The starting design is a 66-residue minibinder directed at a glyoxalase/fosfomycin resistance/dioxygenase domain-containing protein.

Target: MLLAPYLTFYGNCRAAFEFYEMALGGKIMAMISFADMPADATAPEIANDLIMHAHMTIGEQTLMASDAPPEQAGSPTQGICLSLQVDDAAEAETLFGRLAEGGTVQMPLQETFWATRFGMVTDRFGTPWMVNCSNDWRPDQP

Starting design: SLYMRLQALFYDEDVTLDEVLEVFEELSPKKQKFVRAFMKKNGKDPKKVIVVMEFVLIRGSEYFYQ

Modelled complex:
Amino acid sequence: MLLAPYLTFYGNCRAAFEFYEMALGGKIMAMISFADMPADATAPEIANDLIMHAHMTIGEQTLMASDAPPEQAGSPTQGICLSLQVDDAAEAETLFGRLAEGGTVQMPLQETFWATRFGMVTDRFGTPWMVNCSNDWRPDQP
Amino acid sequence: SLYMRLQALFYDEDVTLDEVLEVFEELSPKKQKFVRAFMKKNGKDPKKVIVVMEFVLIRGSEYFYQ
């Protein structure tokens, strides 16, 4: 059994994945669009530039996504975010700063009782993230 | 499962087209038709064929073959 995040975008999947490649050091393994299918294999009303399926790795983890038609955008799923575990506080600062560009910071990256660095940000594509660096942190008390 | 076999092939740097096509032959006829349409347009690069097969296994083919 494998568990992997599957993100839904509404026209900007390619831009989001290219951003994650730059910002997080992800590697886009493959990306196929509706333009990669013959016209007779898919419904002709689907915009060719929509991403039918994308697969990338970030470290040893898989991230997948696709575009849904923009008119299907609705209320986003709540209570889920992607958590990045990093070993180095400077790396956490760099990754958080990149994710925050054009995005919305819910919790600035900071020292907490449980982490050397912890922060929460929604990126410019609407993907919610946590960045956590706890390898060097020891709690002063329970 | 076909999905787990496909993931193993995806991360195998030595994957051959024959290994990928063994998974392809186990797809349902509708899924094979979709993947074959992709290969006709784009060729049979093993990694690309794997990704379109990953799509049809996750999303099914009902979106485009109803």

Binder helix 1 lies against target Met1, Leu2, Met29, His55, Thr57 and Thr62. Helix 3 meets the target stretch from Ile32 to Pro38, along with Met52. Helix 4 crosses the target's strands, touching residues that include Tyr6, Ala30, His53, His55, Met64 and Ser66.

All structures and binding effects described here are computed, not measured. Each substitution is made in the binder, on the best design so far, called the reference.

## Design 1: p.Glu54Ala

Glu54, in helix 4, hydrogen-bonds to target His53 and His55 and touches Met64. Against the reference, the p.Glu54Ala variant is predicted to bind far more weakly. The binder can no longer be placed reliably, probably because alanine has no carboxylate to offer the histidines.

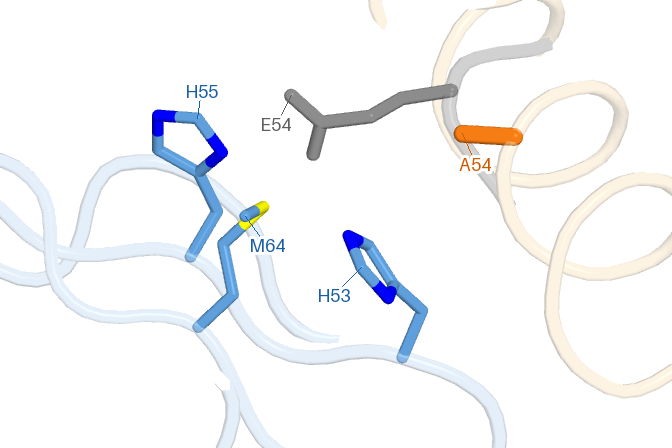
The p.Glu54Ala site with target His53, His55 and Met64, with the old side chain in gray, the new in orange and target residues in blue. The close-ups each come from a single predicted structure, whose polar contacts are dashed; the text counts only contacts that most of the models share.

## Design 2: p.Ile58Leu

Ile58, in helix 4, rests against target Tyr6 and Met64. Given p.Ile58Leu, predicted binding stays about level. Leucine keeps both partners, suggesting that this hydrophobic patch tolerates different branching. Ile58 is retained.

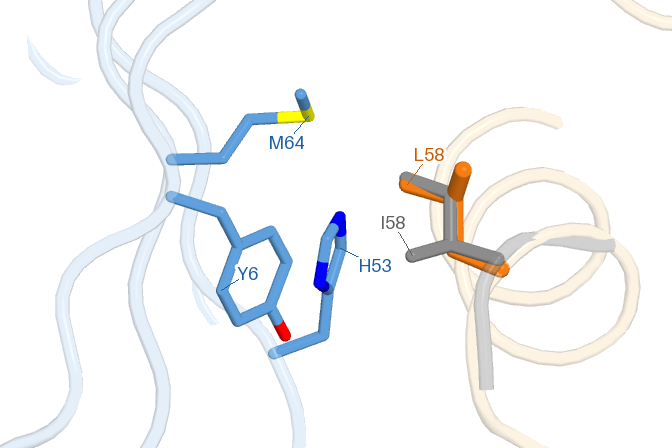
The p.Ile58Leu site with target Tyr6, His53 and Met64.

## Design 3: p.Val52Ile

Val52, in helix 4, contacts target Ile32. Carrying p.Val52Ile, the binder forms a modelled interaction that roughly matches that of the reference. Isoleucine only grazes target Ile32 and Met52, and several contacts shift elsewhere, so the extra carbon seems to add little. Val52 stays.

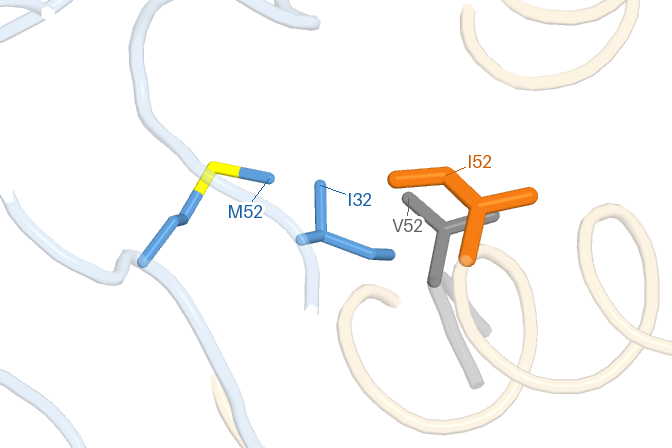
The p.Val52Ile site with target Ile32 and Met52.

## Design 4: p.Lys47Ile

Lys47, in helix 4, has no persistent partner on the target. The p.Lys47Ile variant is predicted to be superior to the reference in binding. Isoleucine brushes target Met29, whose nonpolar side chain may prefer a hydrocarbon neighbour to a charge, although so light a contact is only a partial explanation. This design becomes the reference.

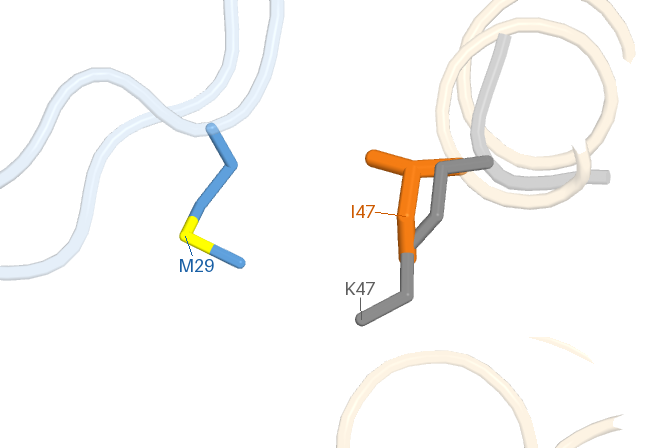
The p.Lys47Ile site with target Met29.

## Design 5: p.Phe34Trp

Phe34, in helix 3, sits against target Met37, Thr42 and Met52. With p.Phe34Trp, computed binding drops. Tryptophan touches target Ala41 instead, while binder Val52 and Ile58 lose target Ile32 and Tyr6, respectively. The larger ring probably fits poorly between the methionines, and Phe34 is kept.

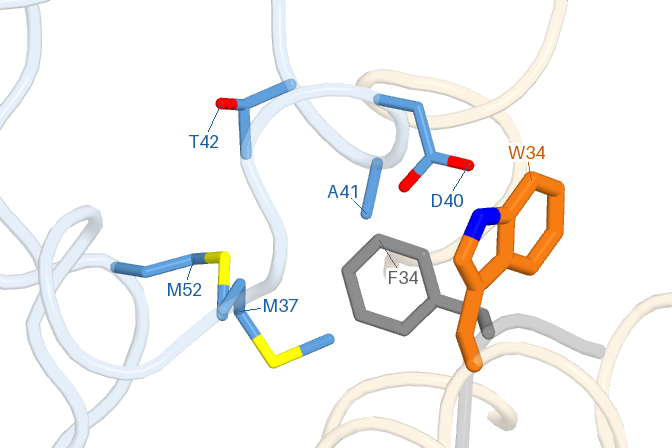
The p.Phe34Trp site with target Met37, Asp40, Ala41, Thr42 and Met52.

## Design 6: p.Ile58Met

Ile58 again starts in contact with target Tyr6 and Met64. The interaction expected with p.Ile58Met is about as strong as that of the reference. Methionine holds the same partners, and binder Val51 gains target His55. As with leucine, a medium-sized hydrophobic side chain appears sufficient. The reference is unchanged.

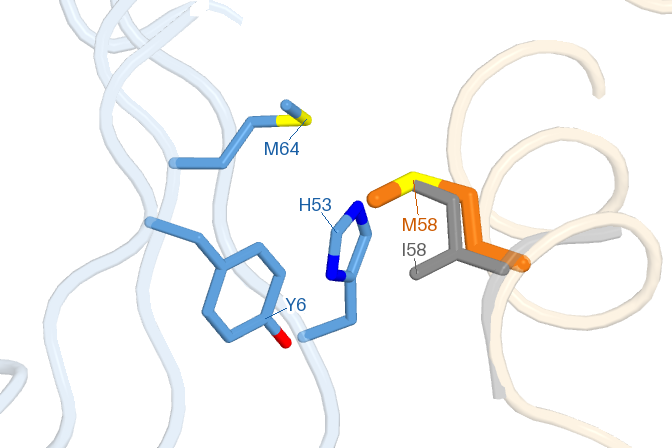
The p.Ile58Met site with target Tyr6, His53 and Met64.

## Design 7: p.Phe10His

Phe10, in helix 1, lies against target Met29 and His55. Set against the reference, the p.Phe10His variant shows far inferior predicted binding. Histidine reaches the same residues, though binder Phe34 loses target Thr42 and binder Ile58 loses target Tyr6. The local contacts do not explain the decline, but burying a polar ring beside methionine may be costly. Phe10 remains.

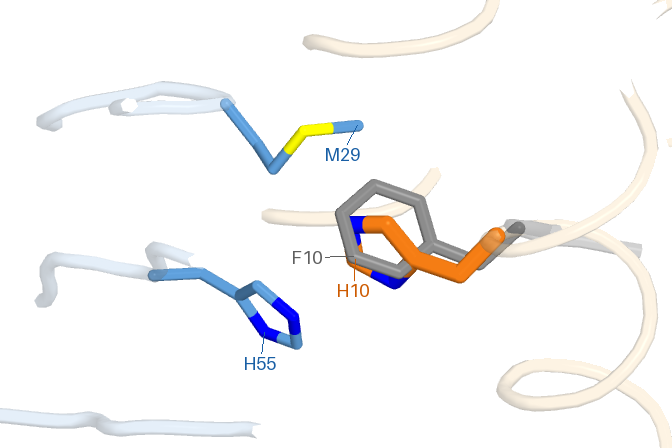
The p.Phe10His site with target Met29 and His55.

## Design 8: p.Arg59His

In the reference, Arg59 of helix 4 hydrogen-bonds to target Tyr6 and Ser66. Modelled binding holds roughly steady with p.Arg59His. Histidine leans on Tyr6 and hydrogen-bonds to it, which may offset the lost bond to Ser66. The substitution is not adopted.

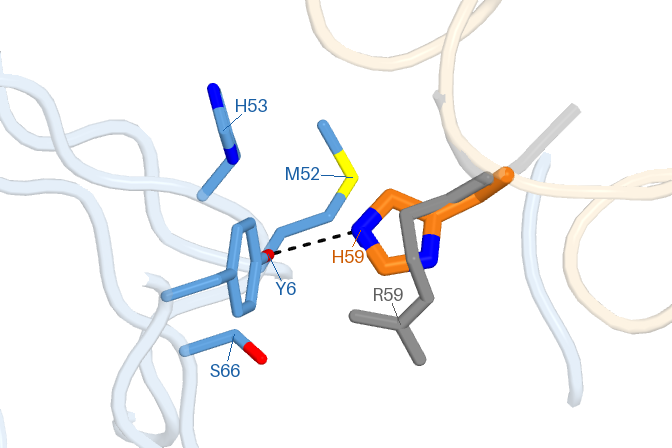
The p.Arg59His site with target Tyr6, Met52, His53 and Ser66.

## Design 9: p.Val51His

Val51, in helix 4, touches target Ala30 and Ile32. Carrying p.Val51His, the binder is predicted to interact more weakly than the reference. Histidine keeps Ala30 but trades Ile32 for Met29, and binder Phe38 also loses target Ile32. A larger, polar ring likely crowds this nonpolar surface, and Val51 stays.

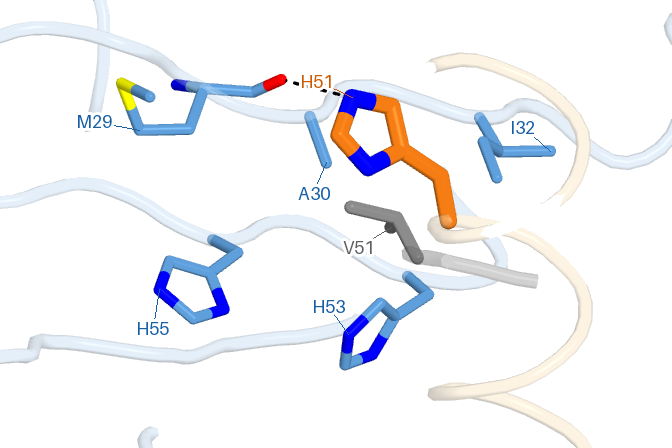
The p.Val51His site with target Met29, Ala30, Ile32, His53 and His55.

## Design 10: p.Phe38Asp

Phe38, in helix 3, covers target Ile32, Asp36 and Met37. The computed binding of the p.Phe38Asp variant is far inferior to that of the reference. Aspartate only skims target Asp36 and Pro38. Lost hydrophobic cover and repulsion from Asp36 probably outweigh a new salt bridge between binder Lys33 and target Asp40. Phe38 is retained.

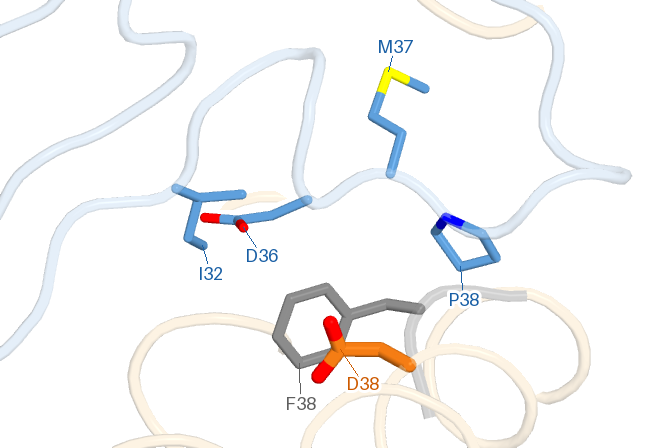
The p.Phe38Asp site with target Ile32, Asp36, Met37 and Pro38.

## Design 11: p.Arg59Lys

Arg59 hydrogen-bonds to the hydroxyl-bearing target residues Tyr6 and Ser66. Given p.Arg59Lys, expected binding is essentially level. Lysine keeps the bond to Ser66 and lies along Tyr6. Together with the histidine result, this suggests that several hydrogen-bond donors can serve here. Arg59 remains.

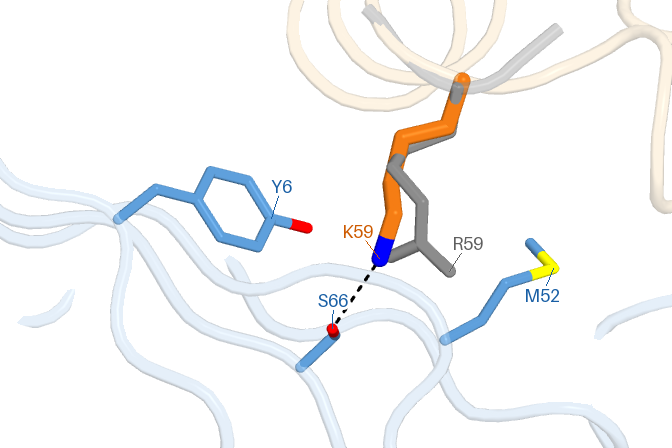
The p.Arg59Lys site with target Tyr6, Met52 and Ser66.

## Design 12: p.Ala37Trp

Ala37, in helix 3, touches target Pro38. With p.Ala37Trp, the modelled interaction is weaker than that of the reference. Tryptophan spreads over target Asp36, Met37 and Pro38, but binder Phe38 loses its contact with Met37, and binder Lys41 its hydrogen bond to that residue's backbone. The bulky ring seems to gain surface at its neighbours' expense. Ala37 is kept.

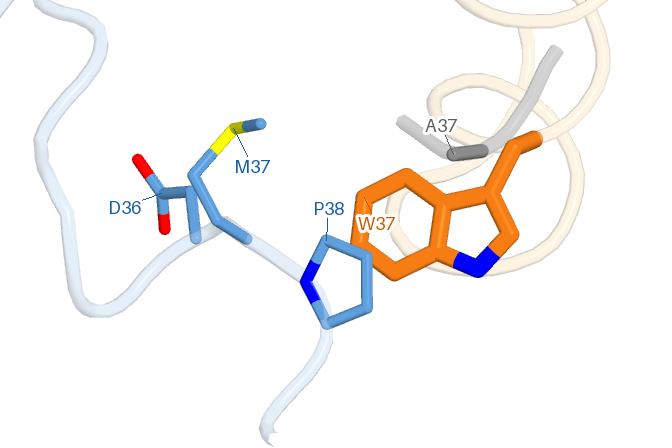
The p.Ala37Trp site with target Asp36, Met37 and Pro38.

## Design 13: p.Glu54Asp

Glu54 links target His53 and His55 through hydrogen bonds and lies beside Met64. Compared with the reference, the p.Glu54Asp variant has far poorer predicted binding. As with alanine, no dependable bound arrangement emerges. Aspartate keeps the charge but is one methylene shorter, so reach appears to matter as well. Glu54 stays.

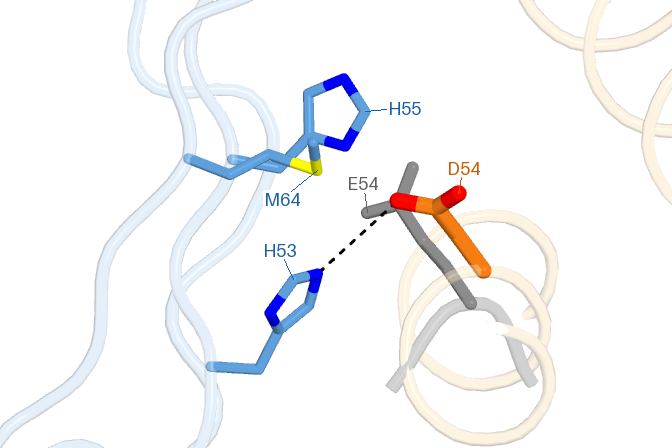
The p.Glu54Asp site with target His53, His55 and Met64.

## Design 14: p.Phe10Val

Phe10 presents its ring to target Met29 and His55. Given p.Phe10Val, predicted binding rises. Valine keeps Met29 but leaves target His55, which binder Val51 now touches. Taken with the histidine result, this suggests that the position needs nonpolar character rather than a ring, and a smaller side chain may let helix 4 settle better. This design becomes the reference.

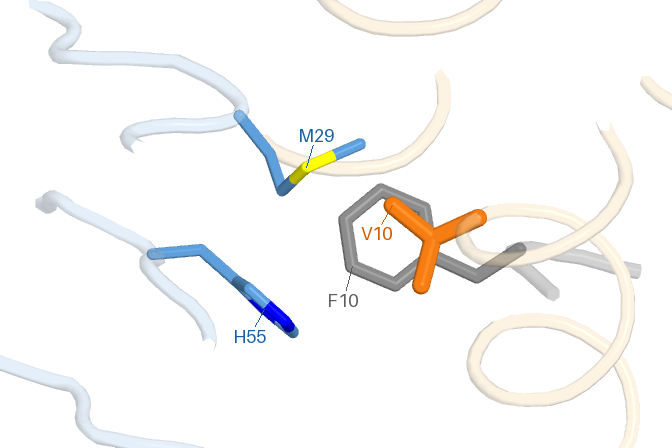
The p.Phe10Val site with target Met29 and His55.

## Design 15: p.Tyr11Arg

Tyr11, in helix 1, contacts target Thr57 and hydrogen-bonds to Thr62. Carrying p.Tyr11Arg, the binder forms a computed interaction stronger than that of the reference. Arginine lies along target Thr57 and Glu60 and hydrogen-bonds to the backbone of Gly59, Glu60 and Gln61. Its long, donor-rich side chain probably suits the carbonyls of this turn. The substitution is carried forward.

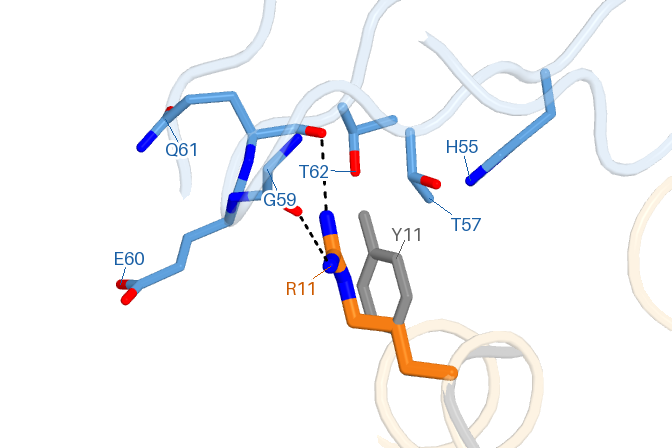
The p.Tyr11Arg site with target His55, Thr57, Gly59, Glu60, Gln61 and Thr62.

## Design 16: p.Phe64Leu

Phe64, in the binder's C-terminal loop, makes no lasting contact with the target. In predicted binding, the p.Phe64Leu variant is about the same as the reference. Leucine also stays clear of the target, which likely explains the neutral result despite some rearranged contacts, mainly along helix 3. Phe64 is retained.

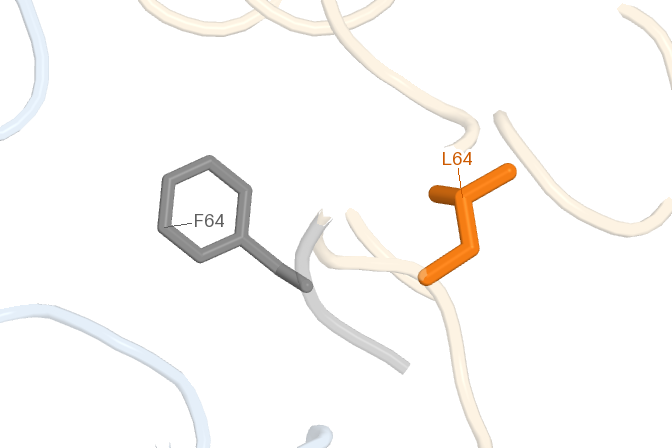
The p.Phe64Leu site, with the old binder laid onto the new pose and no target residue near enough to draw.

## Final design and target preferences

The best design overall is design 15, which combines p.Lys47Ile, p.Phe10Val and p.Tyr11Arg. It is predicted to bind far better than the starting design, and its interface is modelled with confidence.

Final design: SLYMRLQALVRDEDVTLDEVLEVFEELSPKKQKFVRAFMKKNGKDPIKVIVVMEFVLIRGSEYFYQ

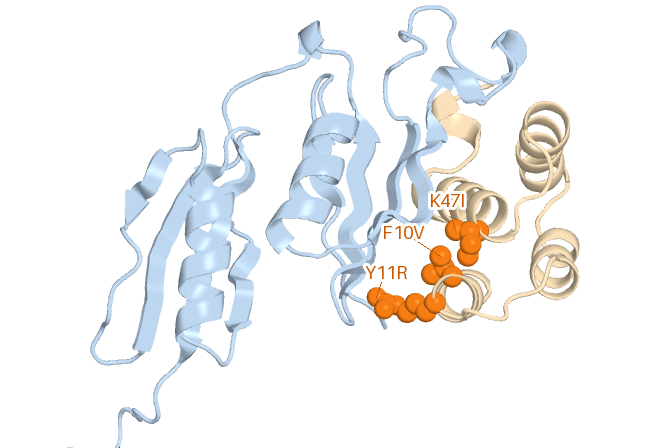
The whole final complex, with the target in pale blue, the binder in pale orange and side chains that differ from the start as orange spheres.

The predictions favor a glutamate at binder position 54, long enough to reach target His53 and His55. Around it they favor compact nonpolar side chains: Val10 and Ile47 beside target Met29, and Val51 against target Ala30. In helix 3 they favor Phe34 at target Met37 and Met52, Phe38 over target Ile32 and Met37, and a small residue at position 37, leaving room for binder Lys41 to bond to the target backbone. Arginine at position 11 suits the target backbone from Gly59 to Gln61.

Other binder positions appear more permissive: 52 accepts valine or isoleucine, 58 accepts isoleucine, leucine or methionine, 59 accepts arginine, lysine or histidine, and 64 accepts phenylalanine or leucine. The predictions argue against shortening Glu54, placing histidine at 10 or 51, putting aspartate at 38 near target Asp36, and crowding 34 or 37 with tryptophan.